The binder covered a mixed surface on the UPF0102 protein A2298_04465, from unclassified Gammaproteobacteria: a helix bearing basic and nonpolar side chains, the neighbouring strands and loops, and the C-terminal tail. All structures here were modelled, so every effect on binding is a prediction rather than a measurement.

Target sequence: MQTIGSQAESKALAFLKTQGLKLLERNFRCKLGEIDLIMQDKDFTVFVEVKYRKIINFGEPVETVTKSKQRKIIKAATFYLQQKDLFDKVPCRFDVVGILDDGQINWIKDAFIMG

Starting minibinder, 94 residues: QSLEGLSPAELGREIARRLSKSEDGFEDASKIVRGAVKKFSETLSKVNADKVIDMLREFRNEPKYFHLYLMMVLTRLAEDPEVYKEIVKLVEKL

Predicted complex (target, then binder):
């Protein structure tokens, strides 16, 4: 049985594939942090954080990727690139994909520098 | 190494290599990012320089994370040709 989080990741992956991105790895984990999806977009290695949102969560704040979480994702991405011998060899970016329970998808490219 | 003829990604990589190894790397990176975002805001207005500088500050004593983050930022900013020129100008003043 898939968790709600795993279902959201599957939806985000399917969506990103329709946008022309290719999957490199899913659920990458190391002691420094975790990355939900790692995709390739032409020359770019794209690190994706997937967030699930319920439409009916009245009064609950919309969670953003905190600075602390961004630091962990950046460290995990560095470890991934070093492990693949790609550090300092490929351009990269950090995206966020929000999945609403009505099926709406919000893709924020370059999420760690915008806003 | 010359900064002439580099793609945005190559420019971002070269600058990040230099500044992640430099004692003044955070201060120099901060000057470059502020100038580049100021130029970027004249053409495209959504990058937050304070947010970027805060993240660079977090990594100022961790060269490899500083390197990756700065390379990513500068690569994105240098995709705008006017910002590319400003980045090169700012680096040359260091």
């Amino acid at each position: 049985m898939q968790t709600i989080g795993s279902q959201a990741e599957s939806k985000a992956l399917a969506f990103l594939k329709t946008q022309g991105l290719k999957l490199l790895e899913r659920n990458f984990r190391c002691k420094l942090g975790e990355i939900d999806l790692i995709m390739q977009d032409k020359d770019f290695t794209v690190f994706v954080e997937v967030k699930y949102r319920k439409i009916i969560n009245f009064g609950e704040p919309v969670e953003t990727v905190t600075k602390s979480k961004q630091r962990k994702i950046i460290k995990a991405a560095t470890f991934y690139l070093q492990q693949k011998d790609l550090f300092d060899k490929v351009p990269c970016r950090f995206d966020v994909v929000g999945i609403l329970d009505d099926g709406q998808i919000n893709w924020i490219k370059d999420a760690f520098i915008m806003g | 190494q010359s900064l002439e003829g580099l793609s945005p990604a190559e420019l971002g990589r070269e600058i990040a290599r230099r500044l992640s190894k430099s004692e003044d790397g955070f201060e120099d990176a901060s000057k470059i990012v502020r100038g580049a975002v100021k130029k970027f805001s004249e053409t495209l207005s959504k990058v937050n320089a304070d947010k970027v500088i805060d993240m660079l500050r977090e990594f100022r004593n961790e060269p490899k994370y500083f390197h990756l983050y700065l390379m990513m930022v500068l690569t994105r900013l240098a995709e705008d040709p006017e910002v590319y020129k400003e980045i090169v100008k700012l680096v040359e003043k260091l």

The binder met this surface mainly through helices 3 and 4, with further contacts from helix 1 and its loops. Each variant was made from the best design so far, called the parent, and compared with it. All edits refer to the binder.

## Variant 1: D54E

Swapped into the parent, D54E did not alter predicted binding. Asp54 on helix 3 had no steady contact, whereas the longer glutamate formed a salt bridge with target Lys67. Competition from water may have made that pair worth little, and Asp54 stayed.

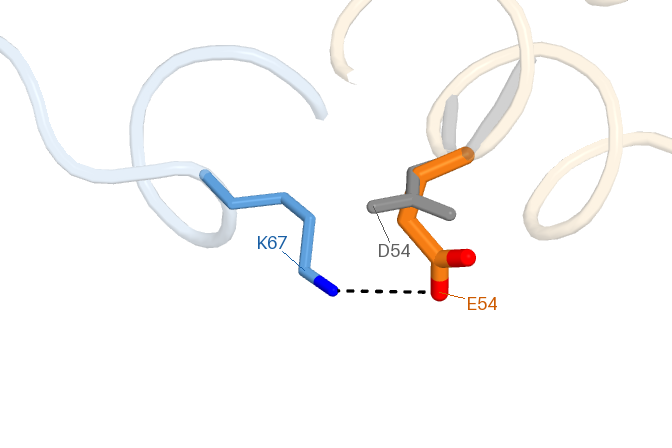
D54E beside target Lys67, with the old side chain gray, the new one orange and target residues blue. These views use one predicted model apiece and draw its polar contacts as dashes; the text counts only contacts that most of the models share.

## Variant 2: Y69W

For Y69W, computed affinity showed no departure from the parent. Tyr69 on helix 4 touched target Ile74 and hydrogen-bonded to the Phe112 backbone. Tryptophan exchanged that bond for added packing against target Phe94, Phe112 and Ile113, while binder Ala9 and Arg17 lost contacts. Gains and losses possibly cancelled, and Tyr69 remained.

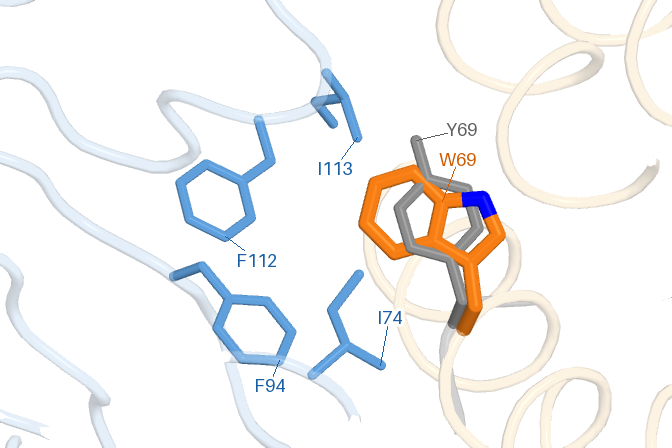
Y69W among target Ile74, Phe94, Phe112 and Ile113.

## Variant 3: F59M

With F59M, the target was expected to be held more weakly. Phe59 on helix 3 lay across target Arg71, Ile74 and Lys75, but methionine reached only Ile74. A broad ring probably covered the hydrocarbon stems of the basic residues better, and Phe59 was kept.

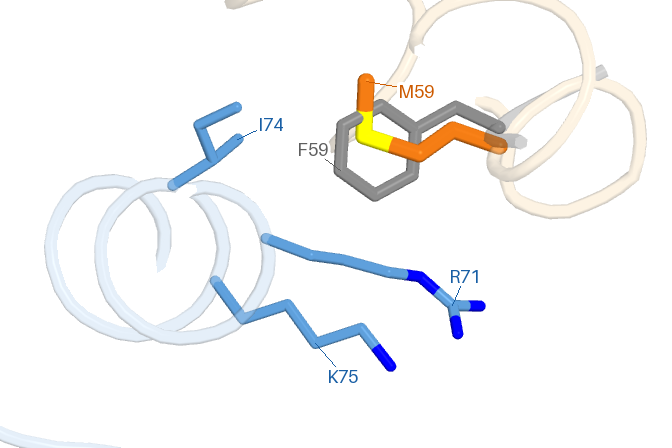
F59M against target Arg71, Ile74 and Lys75.

## Variant 4: R13M/M55L/M72F

Introduced together, R13M/M55L/M72F boosted predicted binding, and this variant became the parent. On helix 1, residue 13 moved from target Asp88 to the nonpolar Val90 and Pro91. Leu55 on helix 3 kept target Arg71 and Ile74 but released Lys67 and Gln70. Phe72 on helix 4 retained the target strand from Cys92 to Phe94 and added Asp110, Phe112 and Ile113. Wider nonpolar coverage may have helped, though no edit could be credited alone.

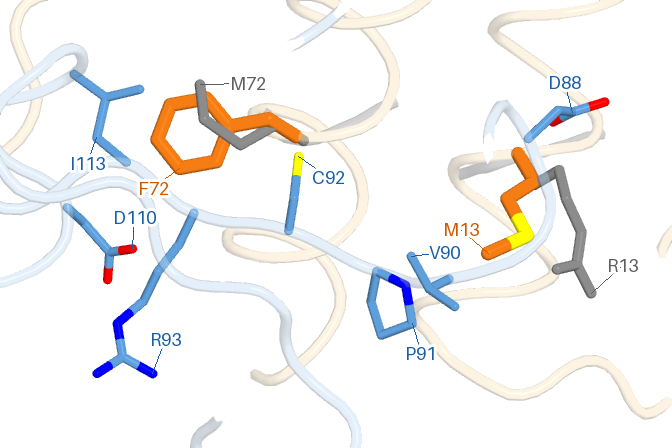
M72F and R13M with target Asp88, Val90, Pro91, Cys92, Arg93, Asp110 and Ile113.

## Variant 5: M13S/L68F/E79D

Modelled affinity for M13S/L68F/E79D declined steeply from the parent. Ser13 traded packing on target Val90 and Pro91 for a hydrogen bond to Asp88. On helix 4, Phe68 left target Thr78 for Ile74 and Phe94, and Asp79 lost a glancing contact with target Phe44. Binder Asn48 also lost its backbone bond to target Ile113, so the combination may have shifted the binder's seating.

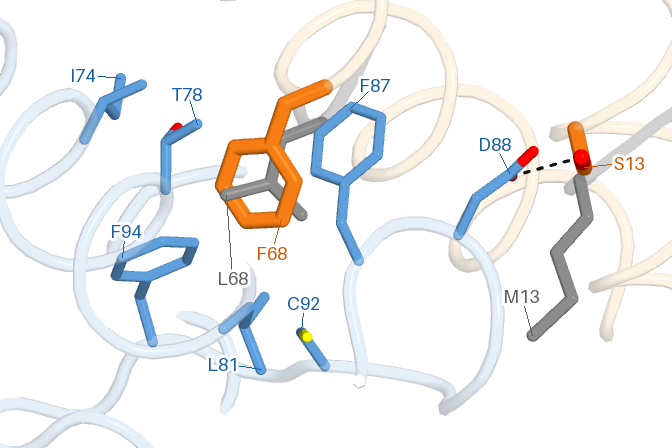
L68F and M13S near target Ile74, Thr78, Leu81, Phe87, Asp88, Cys92 and Phe94.

## Variant 6: M13L/E62V/K64W

With M13L/E62V/K64W, the predicted hold on the target was far weaker. The binder could not be placed reliably, leaving the new contacts unknown. In the parent, Met13 touched target Val90 and Pro91, loop residue Glu62 paired with target Lys75, and Lys64 on helix 4 met target Thr78. Valine removed the pairing charge, and tryptophan may have crowded the target helix.

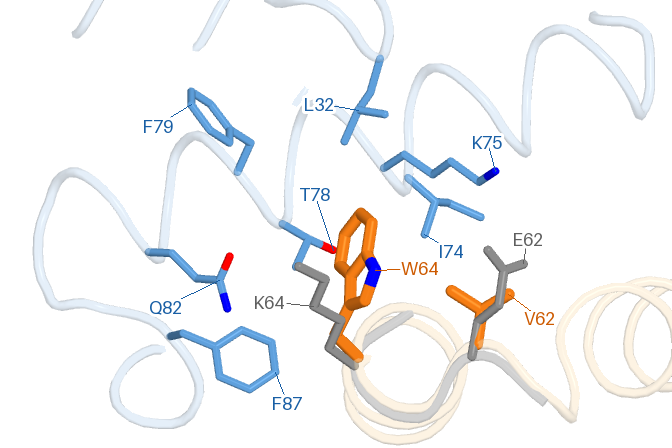
K64W and E62V laid onto the parent's pose, near target Lys75, Thr78, Phe79 and Gln82.

## Variant 7: A49V

Placed in the parent, A49V improved modelled binding and was carried forward. Neither alanine nor valine at this helix 3 position touched the target steadily. Elsewhere, binder Met13 gained target Asp88 and binder Val47 gained target Ile113, while binder Leu55 lost target Ile74. The effect was presumably indirect, as the contacts did not clearly explain it.

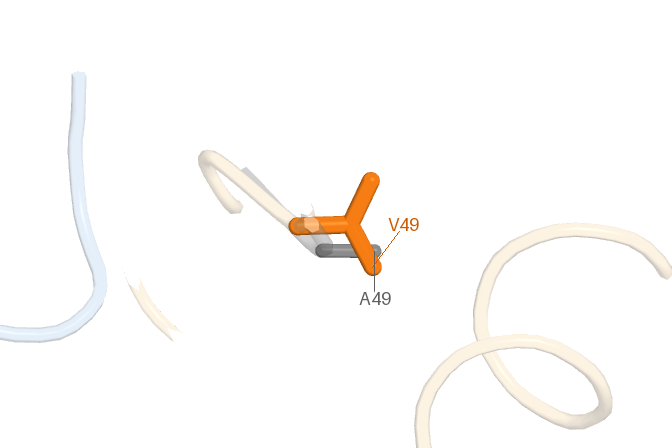
A49V, with no target residue close enough to be drawn.

## Variant 8: K51Y/L68Q/F72M

For K51Y/L68Q/F72M, predicted affinity fell far below the parent's. On helix 3, Tyr51 gave up lysine's bonds to the backbone of target Ala111 and Met114, meeting Lys67, Gln70 and Gly115 instead. Gln68 only grazed the largely nonpolar pocket that leucine had filled, and Met72 kept just target Cys92 and Phe94. A polar amide in that pocket and a looser grip on the tail were both plausible costs.

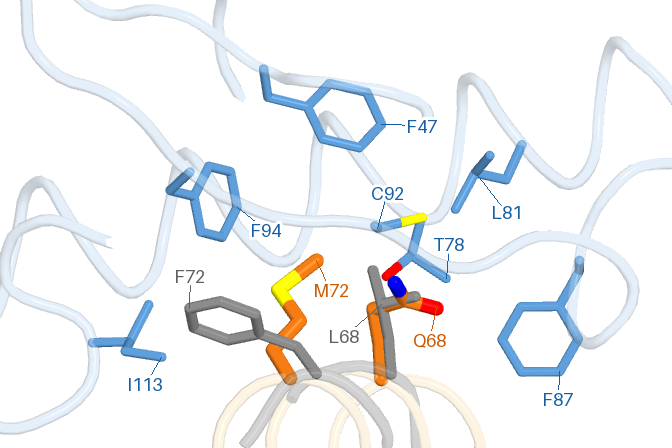
F72M and L68Q with target Phe47, Thr78, Leu81, Phe87, Cys92, Phe94 and Ile113.

## Variant 9: L68F/R76K/E79A

Adopting L68F/R76K/E79A was predicted to loosen the hold on the target. Phe68 again exchanged target Thr78 for Ile74 and Phe94. Further along helix 4, Lys76 preserved arginine's salt bridge to target Asp110, but neither it nor Ala79 reached target Phe44. The ring may have fitted less well than leucine despite its wider reach, although its effect was not isolated.

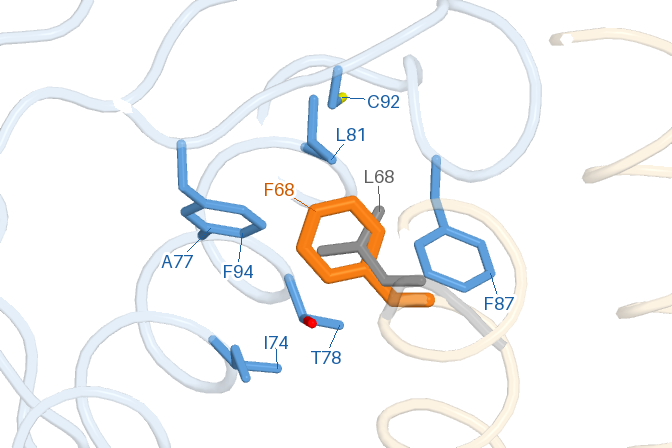
L68F among target Ile74, Ala77, Thr78, Leu81, Phe87, Cys92 and Phe94.

## Variant 10: Y69L

Swapped into the parent, Y69L severely impaired predicted binding. Leucine touched target Ile113 but lost Ile74 and the hydrogen bond to the Phe112 backbone, and contacts from binder helix 1 thinned. Since tryptophan had been tolerated without that bond, a large aromatic ring seemed to matter more than the hydroxyl.

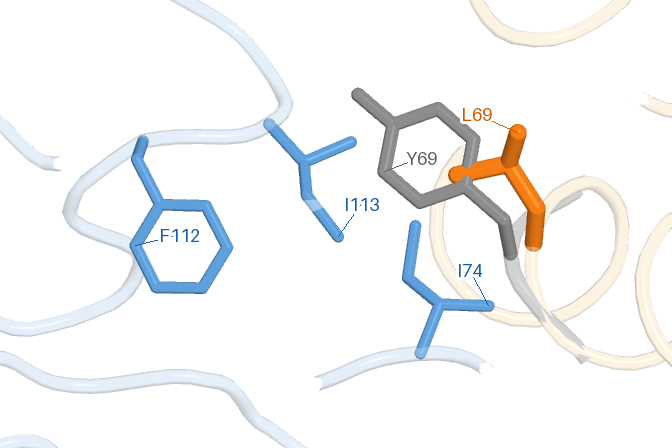
Y69L beside target Ile74, Phe112 and Ile113.

## Variant 11: A9K/L55Y/F59Y

Computed affinity for A9K/L55Y/F59Y dropped sharply, and no dependable binding arrangement emerged. Ala9 on helix 1 had rested on target Pro91, Leu55 on target Lys67, and Phe59 on target Arg71, Ile74 and Lys75. Each replacement was larger and more polar, so crowding was a possible cause.

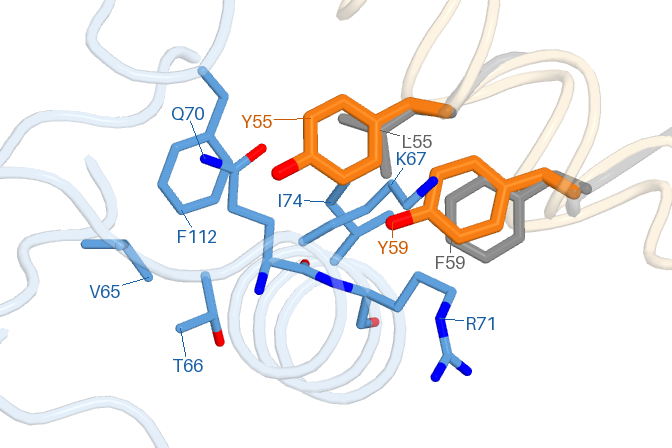
L55Y and F59Y laid onto the parent's pose, near target Lys67, Gln70, Arg71 and Ile74.

## Variant 12: Y65H/R76L/E79Q

With Y65H/R76L/E79Q, all on helix 4, the target was expected to be held much more weakly. His65 kept tyrosine's contacts with target Lys75 and Thr78, and Gln79 made no steady contact. Leu76 still touched target Asp110 and Ile113 but lost Phe44 and the salt bridge. Leaving target Asp110 beside a nonpolar group may have contributed.

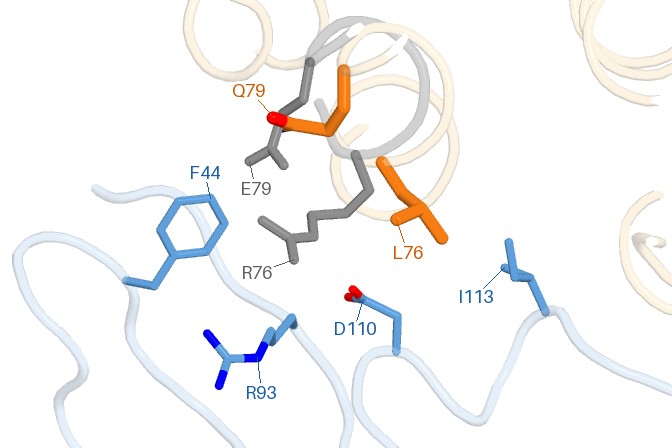
R76L and E79Q near target Phe44, Arg93, Asp110 and Ile113.

## Variant 13: N48Y/Y69L/T75W

Built into the parent, N48Y/Y69L/T75W greatly weakened modelled binding. Loop residue 48 lost its backbone bond to target Ile113, and Leu69 kept target Ile74 without bonding to Phe112. Trp75 on helix 4 added target Arg93 to threonine's contact with Phe44. Y69L had been very costly alone, so the other edits could not be judged.

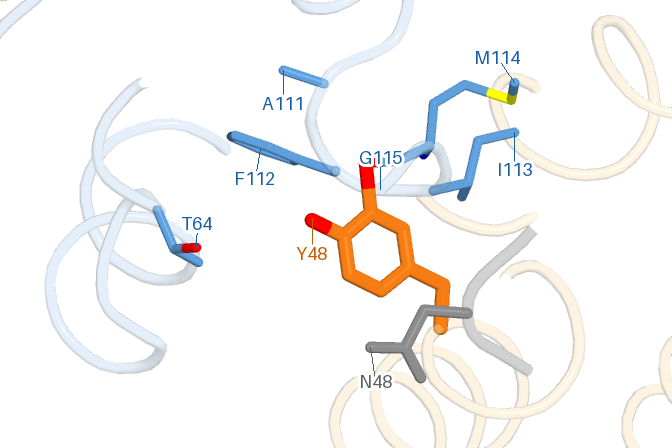
N48Y beside target Thr64 and Ala111 through Gly115.

## Variant 14: V52W

For V52W, predicted affinity declined from the parent. Like valine, tryptophan on helix 3 lay against target Ile113, and it added a hydrogen bond to that residue's backbone. However, binder Val47 and Asn48 both lost their hold on Ile113, suggesting that the bulky ring displaced the binder loop.

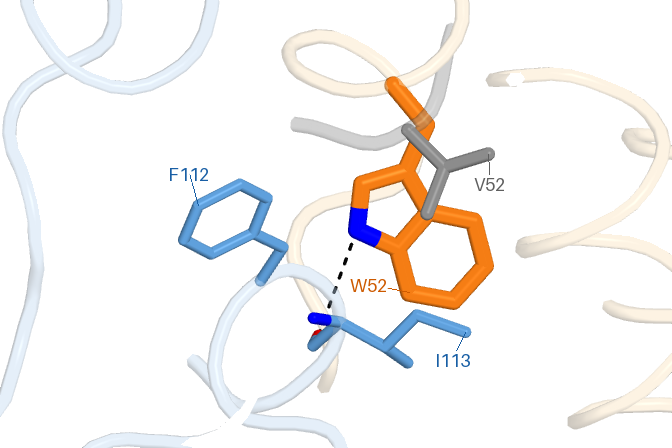
V52W against target Phe112 and Ile113.

## Variant 15: R17L

With R17L, the target was predicted to be held about as tightly. Arg17 on helix 1 had formed a salt bridge with target Asp88, whereas leucine made no lasting contact. That charge pair appeared dispensable, but the parent stayed unchanged.

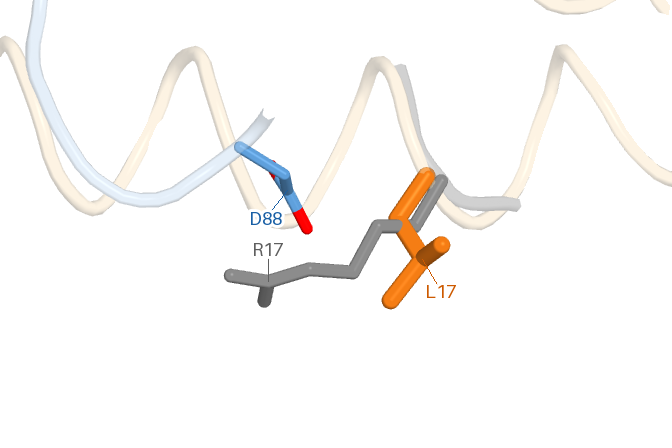
R17L near target Asp88.

## Variant 16: K46A/L68E/F72L

Introduced together, K46A/L68E/F72L strongly impaired computed binding and left the binder's position uncertain. Loop residue Lys46 had bonded to target Gly115 through its backbone, which alanine could also do in principle. Likelier causes were a charge in the pocket formerly filled by Leu68, or reduced coverage of the target strand without the Phe72 ring.

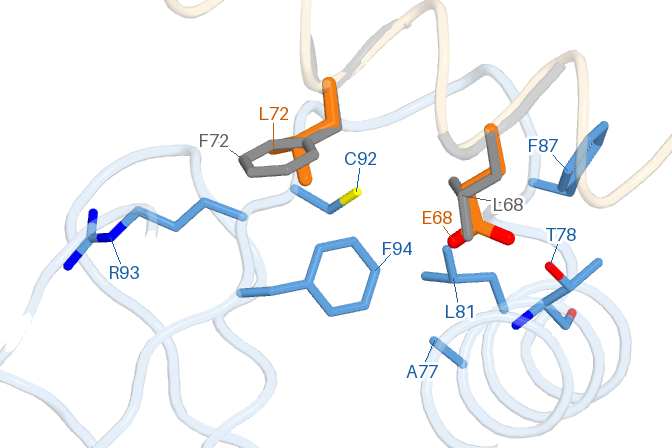
L68E and F72L laid onto the parent's pose, near target Ala77, Leu81, Phe87, Cys92 and Phe94.

## Variant 17: R17A/N48T/F72Y

Modelled affinity for R17A/N48T/F72Y roughly matched that of the parent, which was retained. Ala17 gave up target Asp88, while Thr48 preserved the backbone bond to target Ile113. Tyr72 kept all of phenylalanine's packing and hydrogen-bonded to target Asp110. The ring and backbone pairing survived, which may explain the tolerance.

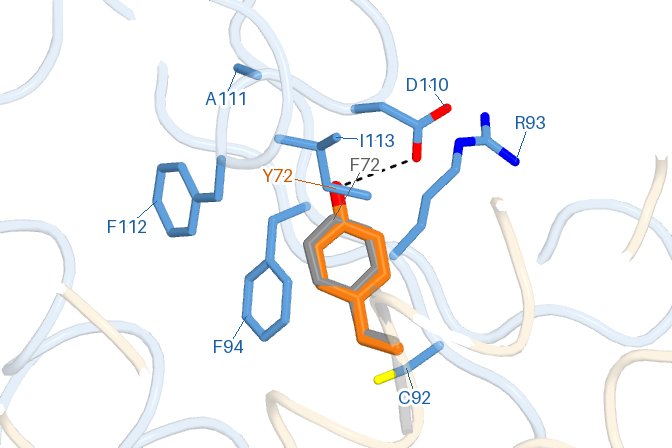
F72Y among target Cys92 through Phe94 and Asp110 through Ile113.

## Variant 18: M13I/D54K/F72M

With M13I/D54K/F72M, the expected hold on the target was about equal, and the parent stood. Ile13 touched only Asp88 of the target loop, and Lys54 sat near the like charge of target Lys67. Met72 lost the target's tail but kept Cys92 through Phe94 and reached target Phe47. The contacts did not readily explain why so little changed.

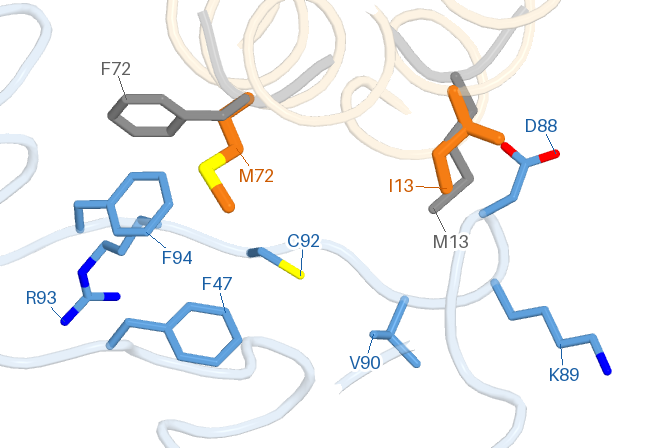
F72M and M13I with target Phe47, Asp88 through Val90, and Cys92 through Phe94.

## Variant 19: L68R

Swapped into the parent, L68R drastically reduced predicted binding, and no trustworthy placement was found. Leu68 had nestled among target Ala77, Thr78, Leu81, Phe87 and Cys92. A long, charged side chain was probably too costly to bury there, consistent with the variants carrying glutamine or glutamate at this position.

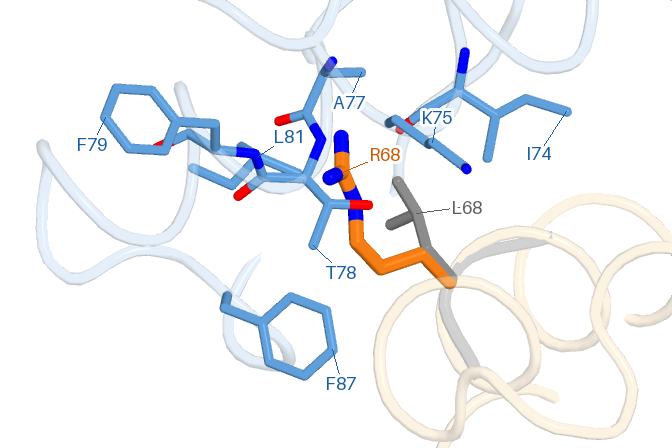
L68R laid onto the parent's pose, near target Ile74, Ala77, Thr78, Leu81 and Phe87.

## The resulting design and the target's preferences

The best design by predicted binding came from variant 7 and carried R13M/A49V/M55L/M72F. It ranked above the start, with a confidently modelled interface.

Final sequence: QSLEGLSPAELGMEIARRLSKSEDGFEDASKIVRGAVKKFSETLSKVNVDKVIDLLREFRNEPKYFHLYLMFVLTRLAEDPEVYKEIVKLVEKL

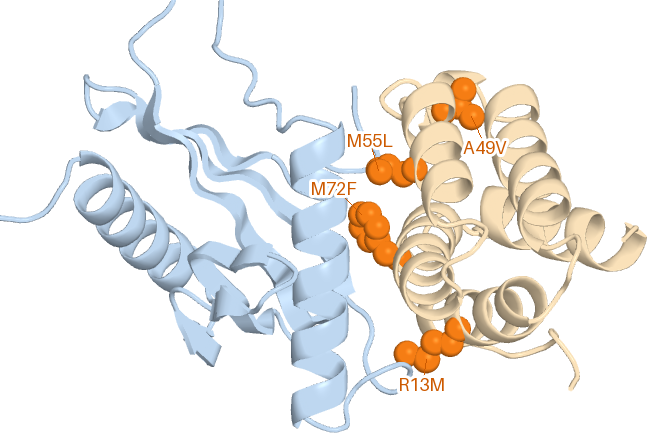
The final complex, with the target pale blue, the binder pale orange and side chains that differ from the start as orange spheres.

The predictions favored an interface centred on binder helix 4, with leucine at 68 in the pocket around target Leu81 and Phe87, and a large aromatic at 69 against target Ile74. Position 72 accepted phenylalanine, tyrosine or methionine over the target strand, depending on accompanying edits. Arg76 opposite target Asp110 seemed worth keeping, though it was never changed alone.

On helix 3, the models favored Phe59 across the target helix, a compact Val52 against target Ile113, and Val49 outside the contact surface, with the preceding binder loop paired to the backbone of the target's tail. Salt bridges from binder positions 17 and 54 appeared to matter little. The predictions argued against polar or charged residues at 68, leucine at 69, methionine at 59 and tryptophan at 52, and less certainly against phenylalanine at 68.